Reading a nanobody interface on an AsnC-family regulator

The nanobody covers a patch of an AsnC-family transcriptional regulator from Pseudomonadota where a helix lies beside β-strands, mixing hydrophobic and charged side chains with exposed backbone.

Target sequence: MTFIVMVELERERIDQLDAFRRIVRKEVQVQQCYYVTGEADFTLICTARNMADFEALTQRLFFENANVRRFRTSVVMDRAKVGLSVSTEEE

Starting nanobody: QVQLQESGGGLVQAGGSLRLSCAASGSTDWIDFMGWYRQAPGKQREFVAISNDDIPFYAGSVKGRFTISRDNAKNTVYLQMNSLEPEDTAVYYCNVWDGAKKYWGQGTQVTVSA

Folding the sequences together gives this model.
Amino acid sequence: MTFIVMVELERERIDQLDAFRRIVRKEVQVQQCYYVTGEADFTLICTARNMADFEALTQRLFFENANVRRFRTSVVMDRAKVGLSVSTEEE
Amino acid sequence: QVQLQESGGGLVQAGGSLRLSCAASGSTDWIDFMGWYRQAPGKQREFVAISNDDIPFYAGSVKGRFTISRDNAKNTVYLQMNSLEPEDTAVYYCNVWDGAKKYWGQGTQVTVSA
């Protein structure tokens, strides 16, 4: 299963952003992590075997992290296209 | 704070049906997940069904027999349980995630007799 998770932090100083990035980098179930504009600070692409496995992931990443104010989850129904390439040709 | 009120449990014969309800009240502008877990005597609490943005997800053991639904106007989640088996006997817990905390109901007993 694939999950898109928007994460809001309580505190957003450089050291606290780096602390969150370090936690995420160690987590094998977080496939991608983006520092983003908008209401959330980070957007994560997470994988889990099932809902129980995702629940355990959210416990260790978010509910046990005092600097996570809130997260919002979208469950991926279909991976219609996955890629990150950017054209280097003149537009 | 979110407060959860469960109802609809009881005793039923195998092959019967029950409908569980869980009403969420309190300060909630956003609910990430609403759903149901269960715990049989001597076993760990296990996932039953969950709803995210009105899209249902089920444990394999209940798929096709149970249906989760939401009434967003009432912040209420339902579990329609059909074709009940003795193995479905458990305390059923409502679960809500608001993205900051997880909330659990008190539990409602479901007992399925042979």

Numbering runs sequentially along each chain, without an antibody scheme. The target's helical face presents M51, F54, E55 and F63, and the neighbouring strand runs from R69 to V75. Every structure and binding effect here is computed, and none is measured. Each round makes its replacements in the template, the best design so far, and is compared with it.

Round 1. Up, down or flat: binding after N52R/G99Y? Prediction: far down. In the template, CDR2 residue N52 hydrogen-bonds to the backbone of target T73, and CDR3 residue G99 pairs backbone to backbone with target F71. The variant cannot be placed reliably. Either bulky newcomer may crowd the strand, and the template stays.

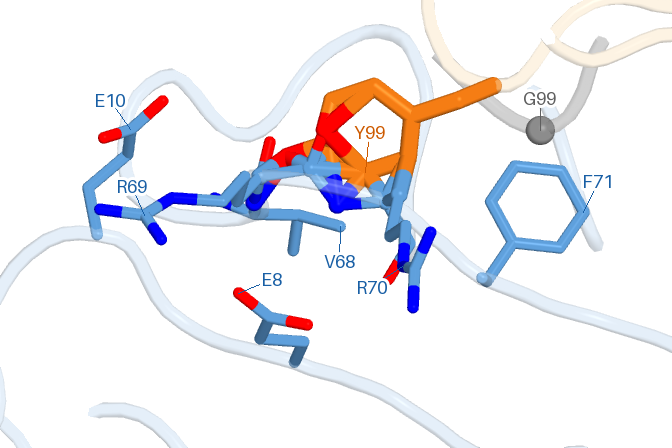
G99Y near target V68 to F71, with the old side chain gray, the new one orange and target residues blue. In every panel, a dashed line is a polar contact in that particular model; the text goes by what most predictions agree on, which may be fewer bonds.

Round 2. True or false: the I50V variant binds less tightly than the template. Prediction: false, it binds more tightly. Both side chains rest against target M51 from CDR2, so the contacts do not explain the gain, though the smaller valine may fit more comfortably. I50V enters the template.

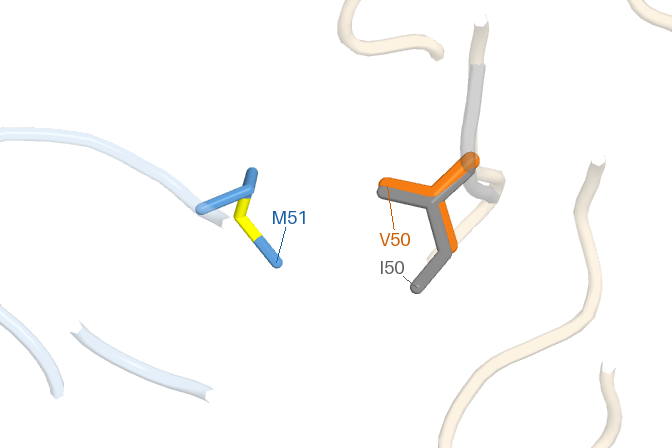
I50V beside target M51.

Round 3. Would F33H/W97E be worth keeping? Prediction: no, binding declines sharply. The binder's F33 covers target M51, F54, T73 and V75, while its W97 covers F54, E55, T58 and F71. No dependable complex emerges. Polar replacements probably suit this largely hydrophobic surface poorly, and the new glutamate could repel target E55.

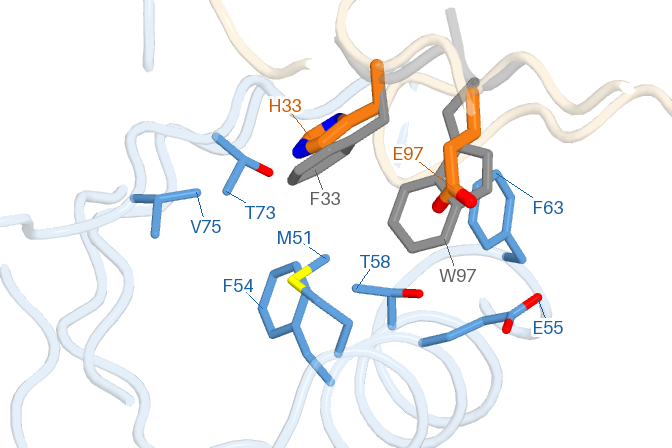
F33H/W97E laid onto the earlier pose, with target M51, F54, E55 and F63.

Round 4. A quick check on N52L: gain, loss or wash? Prediction: gain. Asparagine's hydrogen bond to the target backbone goes, but leucine keeps the contact with target V75 and nestles among F3, M51, F54 and T73. Although the binder's D32 also loses contacts, filling this hydrophobic site appears to be worth more. N52L is carried forward.

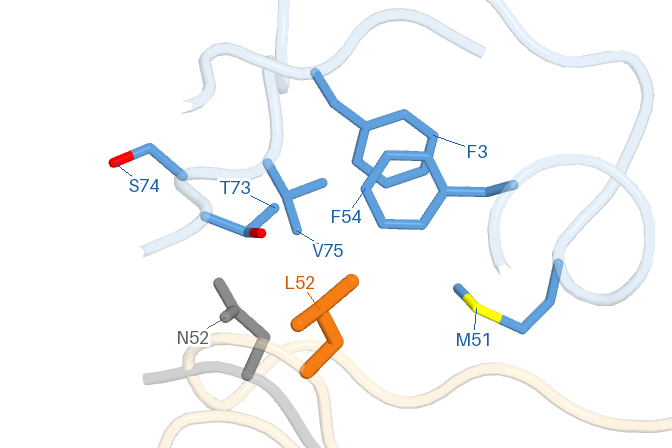
N52L among target F3, M51, F54, T73 and V75.

Round 5. Would D32W/I55V help or hurt the interaction? Prediction: help. In CDR1, D32 offers only a hydrogen bond to the backbone of target T73. Tryptophan bonds to the F71 backbone instead and spreads over F54, F71, R72 and T73. In CDR2, V55 touches target V75 and M77 just as isoleucine does. The broad ring is the likelier cause, but neither replacement is tested alone. Both join the template.

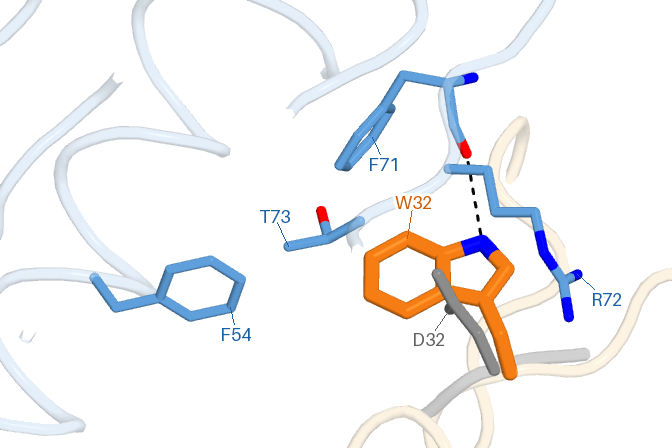
D32W with target F54, F71, R72 and T73.

Round 6. True or false: V50I/G99Q would cost the binder some binding. Prediction: true, much is lost. I50 still meets target M51, and Q99 keeps the backbone pairing with F71 while adding contact with R70 and F71. However, the binder's W30 loses target R70 and F71, and its W32 loses F54. Glutamine may displace CDR1, though undoing I50V probably contributes too.

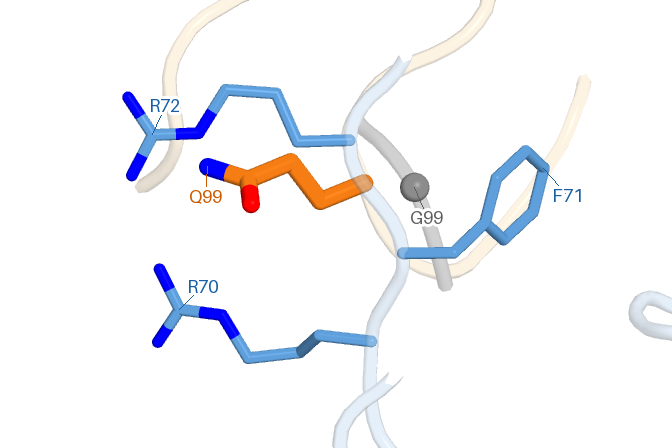
G99Q beside target R70, F71 and R72.

Round 7. Does W32H/W97L send binding up, down or nowhere? Prediction: steeply down. H32 retains target R72 and T73 but lacks tryptophan's F54 and F71 contacts, hydrogen bond included. L97 reaches only target F63, whereas W97 spans F54, E55, T58, F63 and F71. The smaller side chains seem to leave the target's aromatic patch uncovered, despite a new salt bridge from binder D29 to target R70.

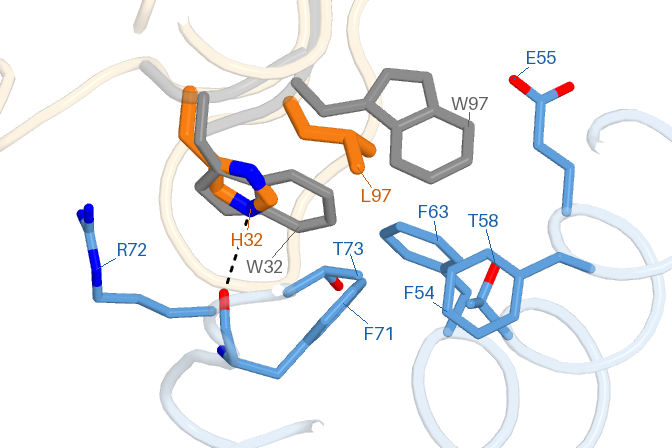
W32H/W97L with target F54, E55, F63 and F71 to T73.

Round 8. True or false: the W30I/D98A variant holds the target less tightly than the template. Prediction: false, it holds more tightly. I30 keeps target R72 but gives up R70 and F71, and binder position 98 makes no lasting contact either way. Elsewhere, W32 loses target F54, but binder D29 forms a salt bridge with target R70, D53 meets S74, and A100 meets V68. The loops may settle better, though the credit cannot be divided. Both replacements are kept.

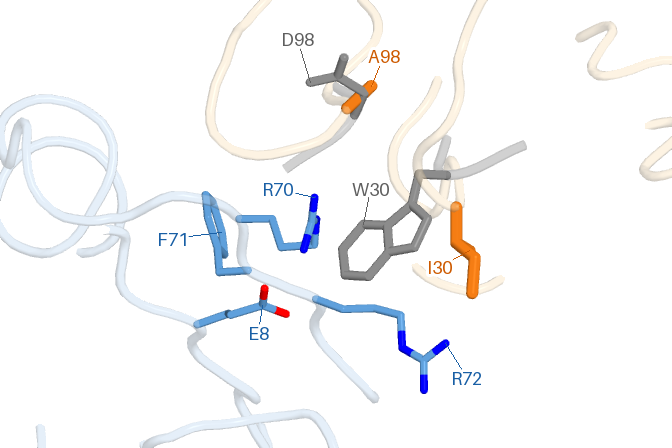
W30I/D98A near target E8, R70, F71 and R72.

Round 9. If F33H/K101E were adopted, would binding benefit? Prediction: no, it declines. By now the binder's F33 only grazes target M51 and F54, and histidine adds a hydrogen bond to E55. Position 101 merely brushes target F63 with either charge. Binder I30, Y37 and L52 lose their packing against target R72, E55 and F54 respectively, which may outweigh the new bond.

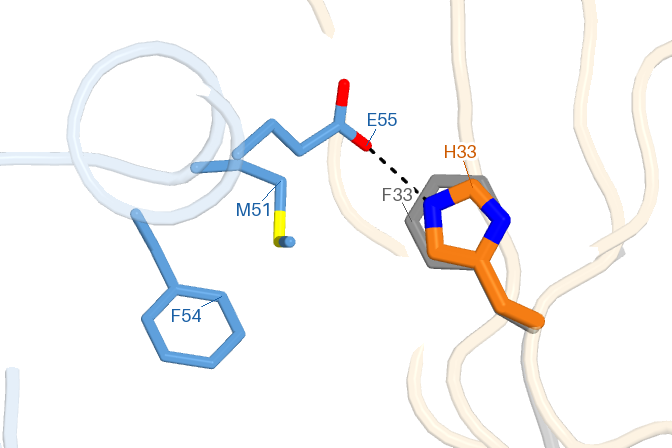
F33H with target M51, F54 and E55.

Round 10. Is V50R/D53R a gain, a loss or a wash? Prediction: a large loss. The template's V50 sits against target M51 and its D53 against S74. With two arginines, the binder's position becomes uncertain. A long, charged side chain seems ill suited to the hydrophobic M51 site, although D53R may share the blame.

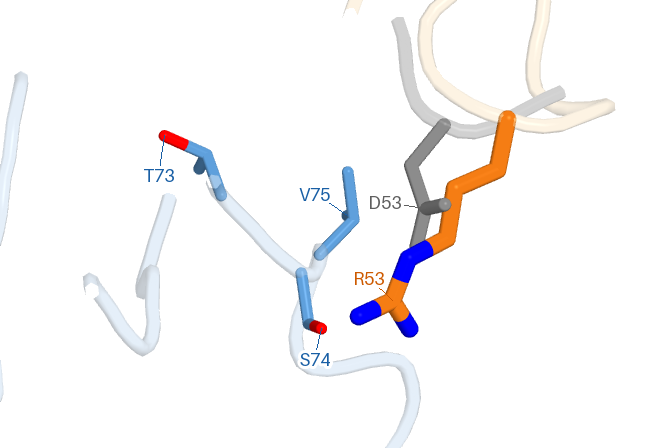
D53R laid onto the earlier pose, near target T73, S74 and V75.

Round 11. Would F33S/W97L help or hurt? Prediction: hurt, severely. Serine removes a ring lying close to target M51 and F54, and leucine removes the one stretching from the target helix to F71. No reliable binding arrangement results. As in round 7, leucine may be too small for position 97, but again it has a partner replacement.

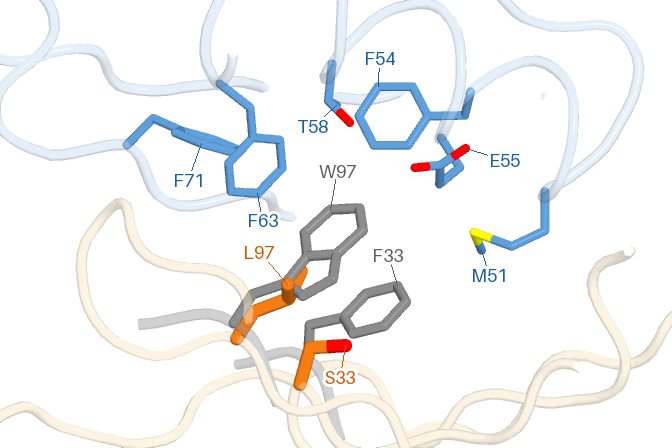
F33S/W97L with target M51, F54, E55, F63 and F71.

Round 12. True or false: I30W/W32Q would give up some binding. Prediction: true, a great deal. W30 adds contact with target R70, but the salt bridge from binder D29 to that arginine disappears. Q32 hydrogen-bonds to the backbone of target T73 and abandons F71, while binder L52 slips off M51 and F54. A tryptophan at 30 apparently cannot stand in for one at 32.

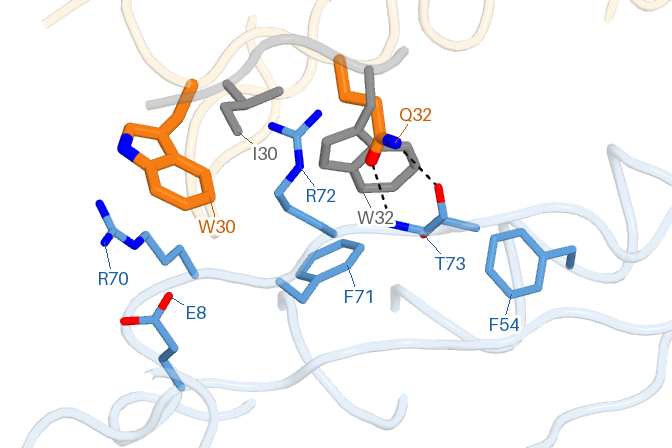
I30W/W32Q with target F54 and R70 to T73.

Round 13. Up, down or flat with G99V? Prediction: far down. The binder's glycine pairs with the backbone of target F71, and valine alone is enough to leave the complex without a trustworthy model. Together with the tyrosine and glutamine variants, this suggests that the position has little room for a side chain or needs glycine's backbone freedom.

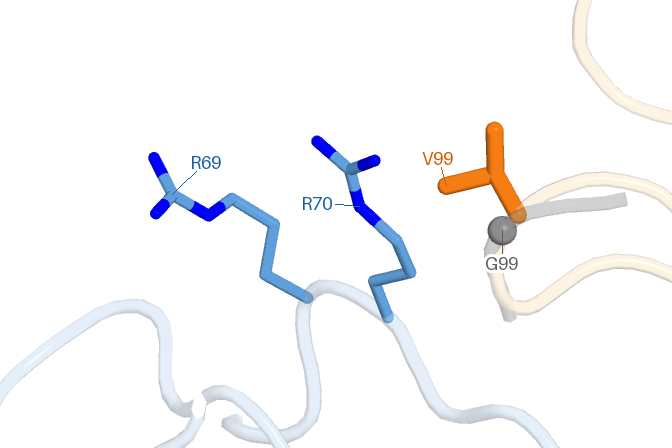
G99V near target R69 and R70.

Round 14. True or false: the A100D variant binds less tightly than the template. Prediction: true, far less tightly. The binder's A100 lies against target V68, and the aspartate variant finds no convincing placement. Putting a charge against that hydrophobic side chain is probably costly, and could disturb the backbone pairing of neighbouring G99.

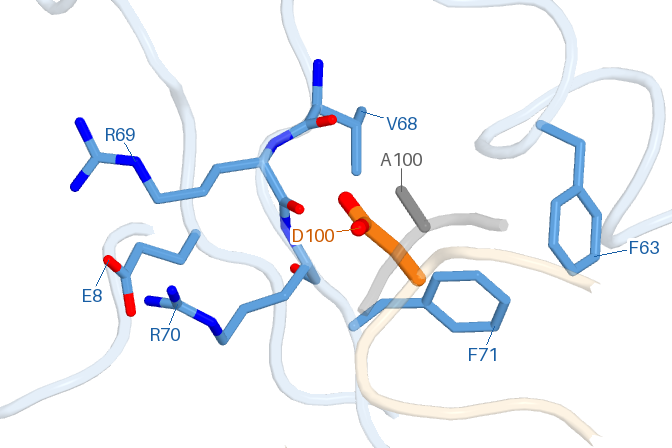
A100D laid onto the earlier pose, near target E8, F63 and V68 to F71.

Round 15. Is W32L/F57A worth adopting? Prediction: no, binding falls heavily. Leucine lacks the ring NH with which W32 can bond to the backbone of target F71, and alanine is probably too short to cover target M1 and M51 as the binder's F57 does. The modelled complex is unreliable, and either loss could be responsible.

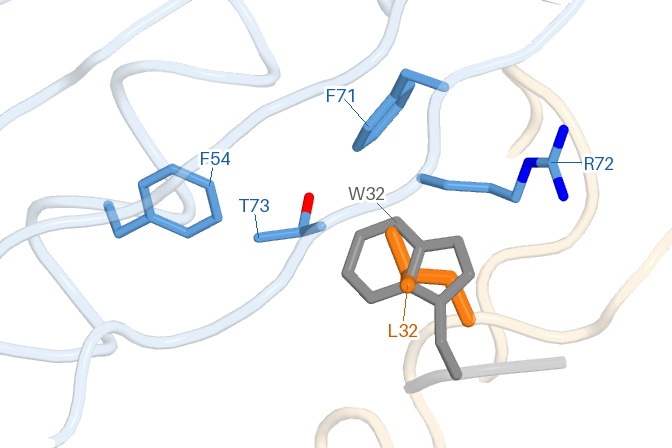
W32L with target F54, F71, R72 and T73.

Round 16. Gain, loss or wash for I30F/F57R? Prediction: a large loss. The template's I30 touches target R72 and its F57 touches M1 and M51, but the variant has no well-defined position. Since a bulky tryptophan is accommodated at 30 in earlier templates, the charge introduced beside the methionines is the likelier problem, though it is not isolated.

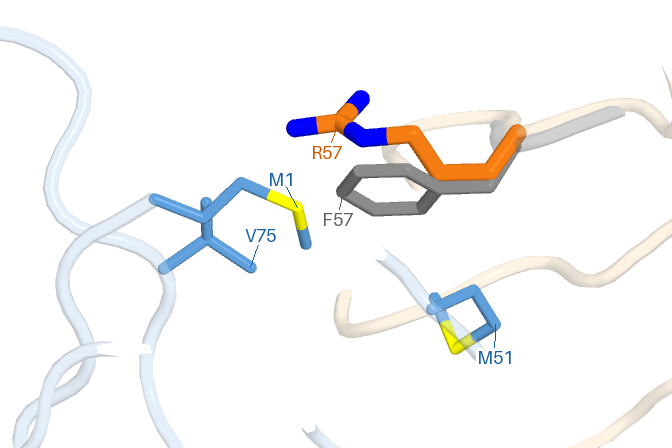
F57R laid onto the earlier pose, near target M1, M51 and V75.

The best design is the template from round 8, carrying W30I/D32W/I50V/N52L/I55V/D98A. It is predicted to bind far better than the starting nanobody, and its interface is modelled with confidence.

Final nanobody: QVQLQESGGGLVQAGGSLRLSCAASGSTDIIWFMGWYRQAPGKQREFVAVSLDDVPFYAGSVKGRFTISRDNAKNTVYLQMNSLEPEDTAVYYCNVWAGAKKYWGQGTQVTVSA

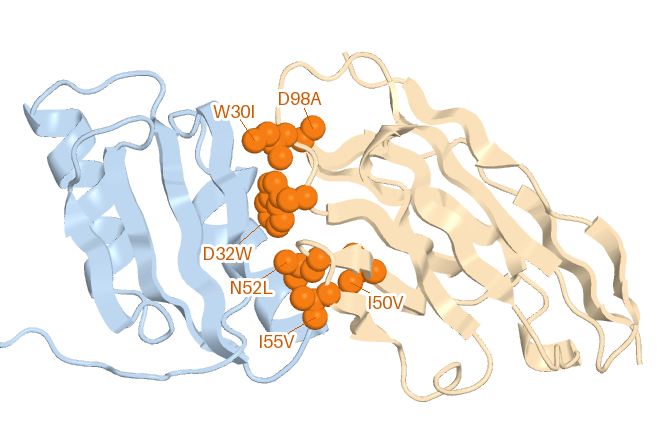
The whole final complex, with the target pale blue, the binder pale orange and side chains that differ from the start as orange spheres.

What does this target want from a binder? The predictions favor hydrophobic cover for its helix and adjoining strand. Binder W97 spans target F54 to F71, and W32 lies along F71 to T73 while hydrogen-bonding to the backbone. Around target M51, they favor valine at 50 and leucine at 52, supported by F47 and F57, with V55 against target V75 and M77. CDR3 does best with glycine at 99, paired with the F71 backbone, and a small nonpolar alanine at 100 against V68.

Polar contacts complete the modelled interface: binder D29 with target R70, Y37 with E55, and K102 with Q59. Isoleucine at 30 with alanine at 98 is favored as a pair.

The predictions argue most directly against a side chain at 99 and an acid at 100. From paired replacements, they also discourage shrinking W32 or W97, making F33 polar, and placing arginine at 50, 52 or 57, near the target's hydrophobic residues.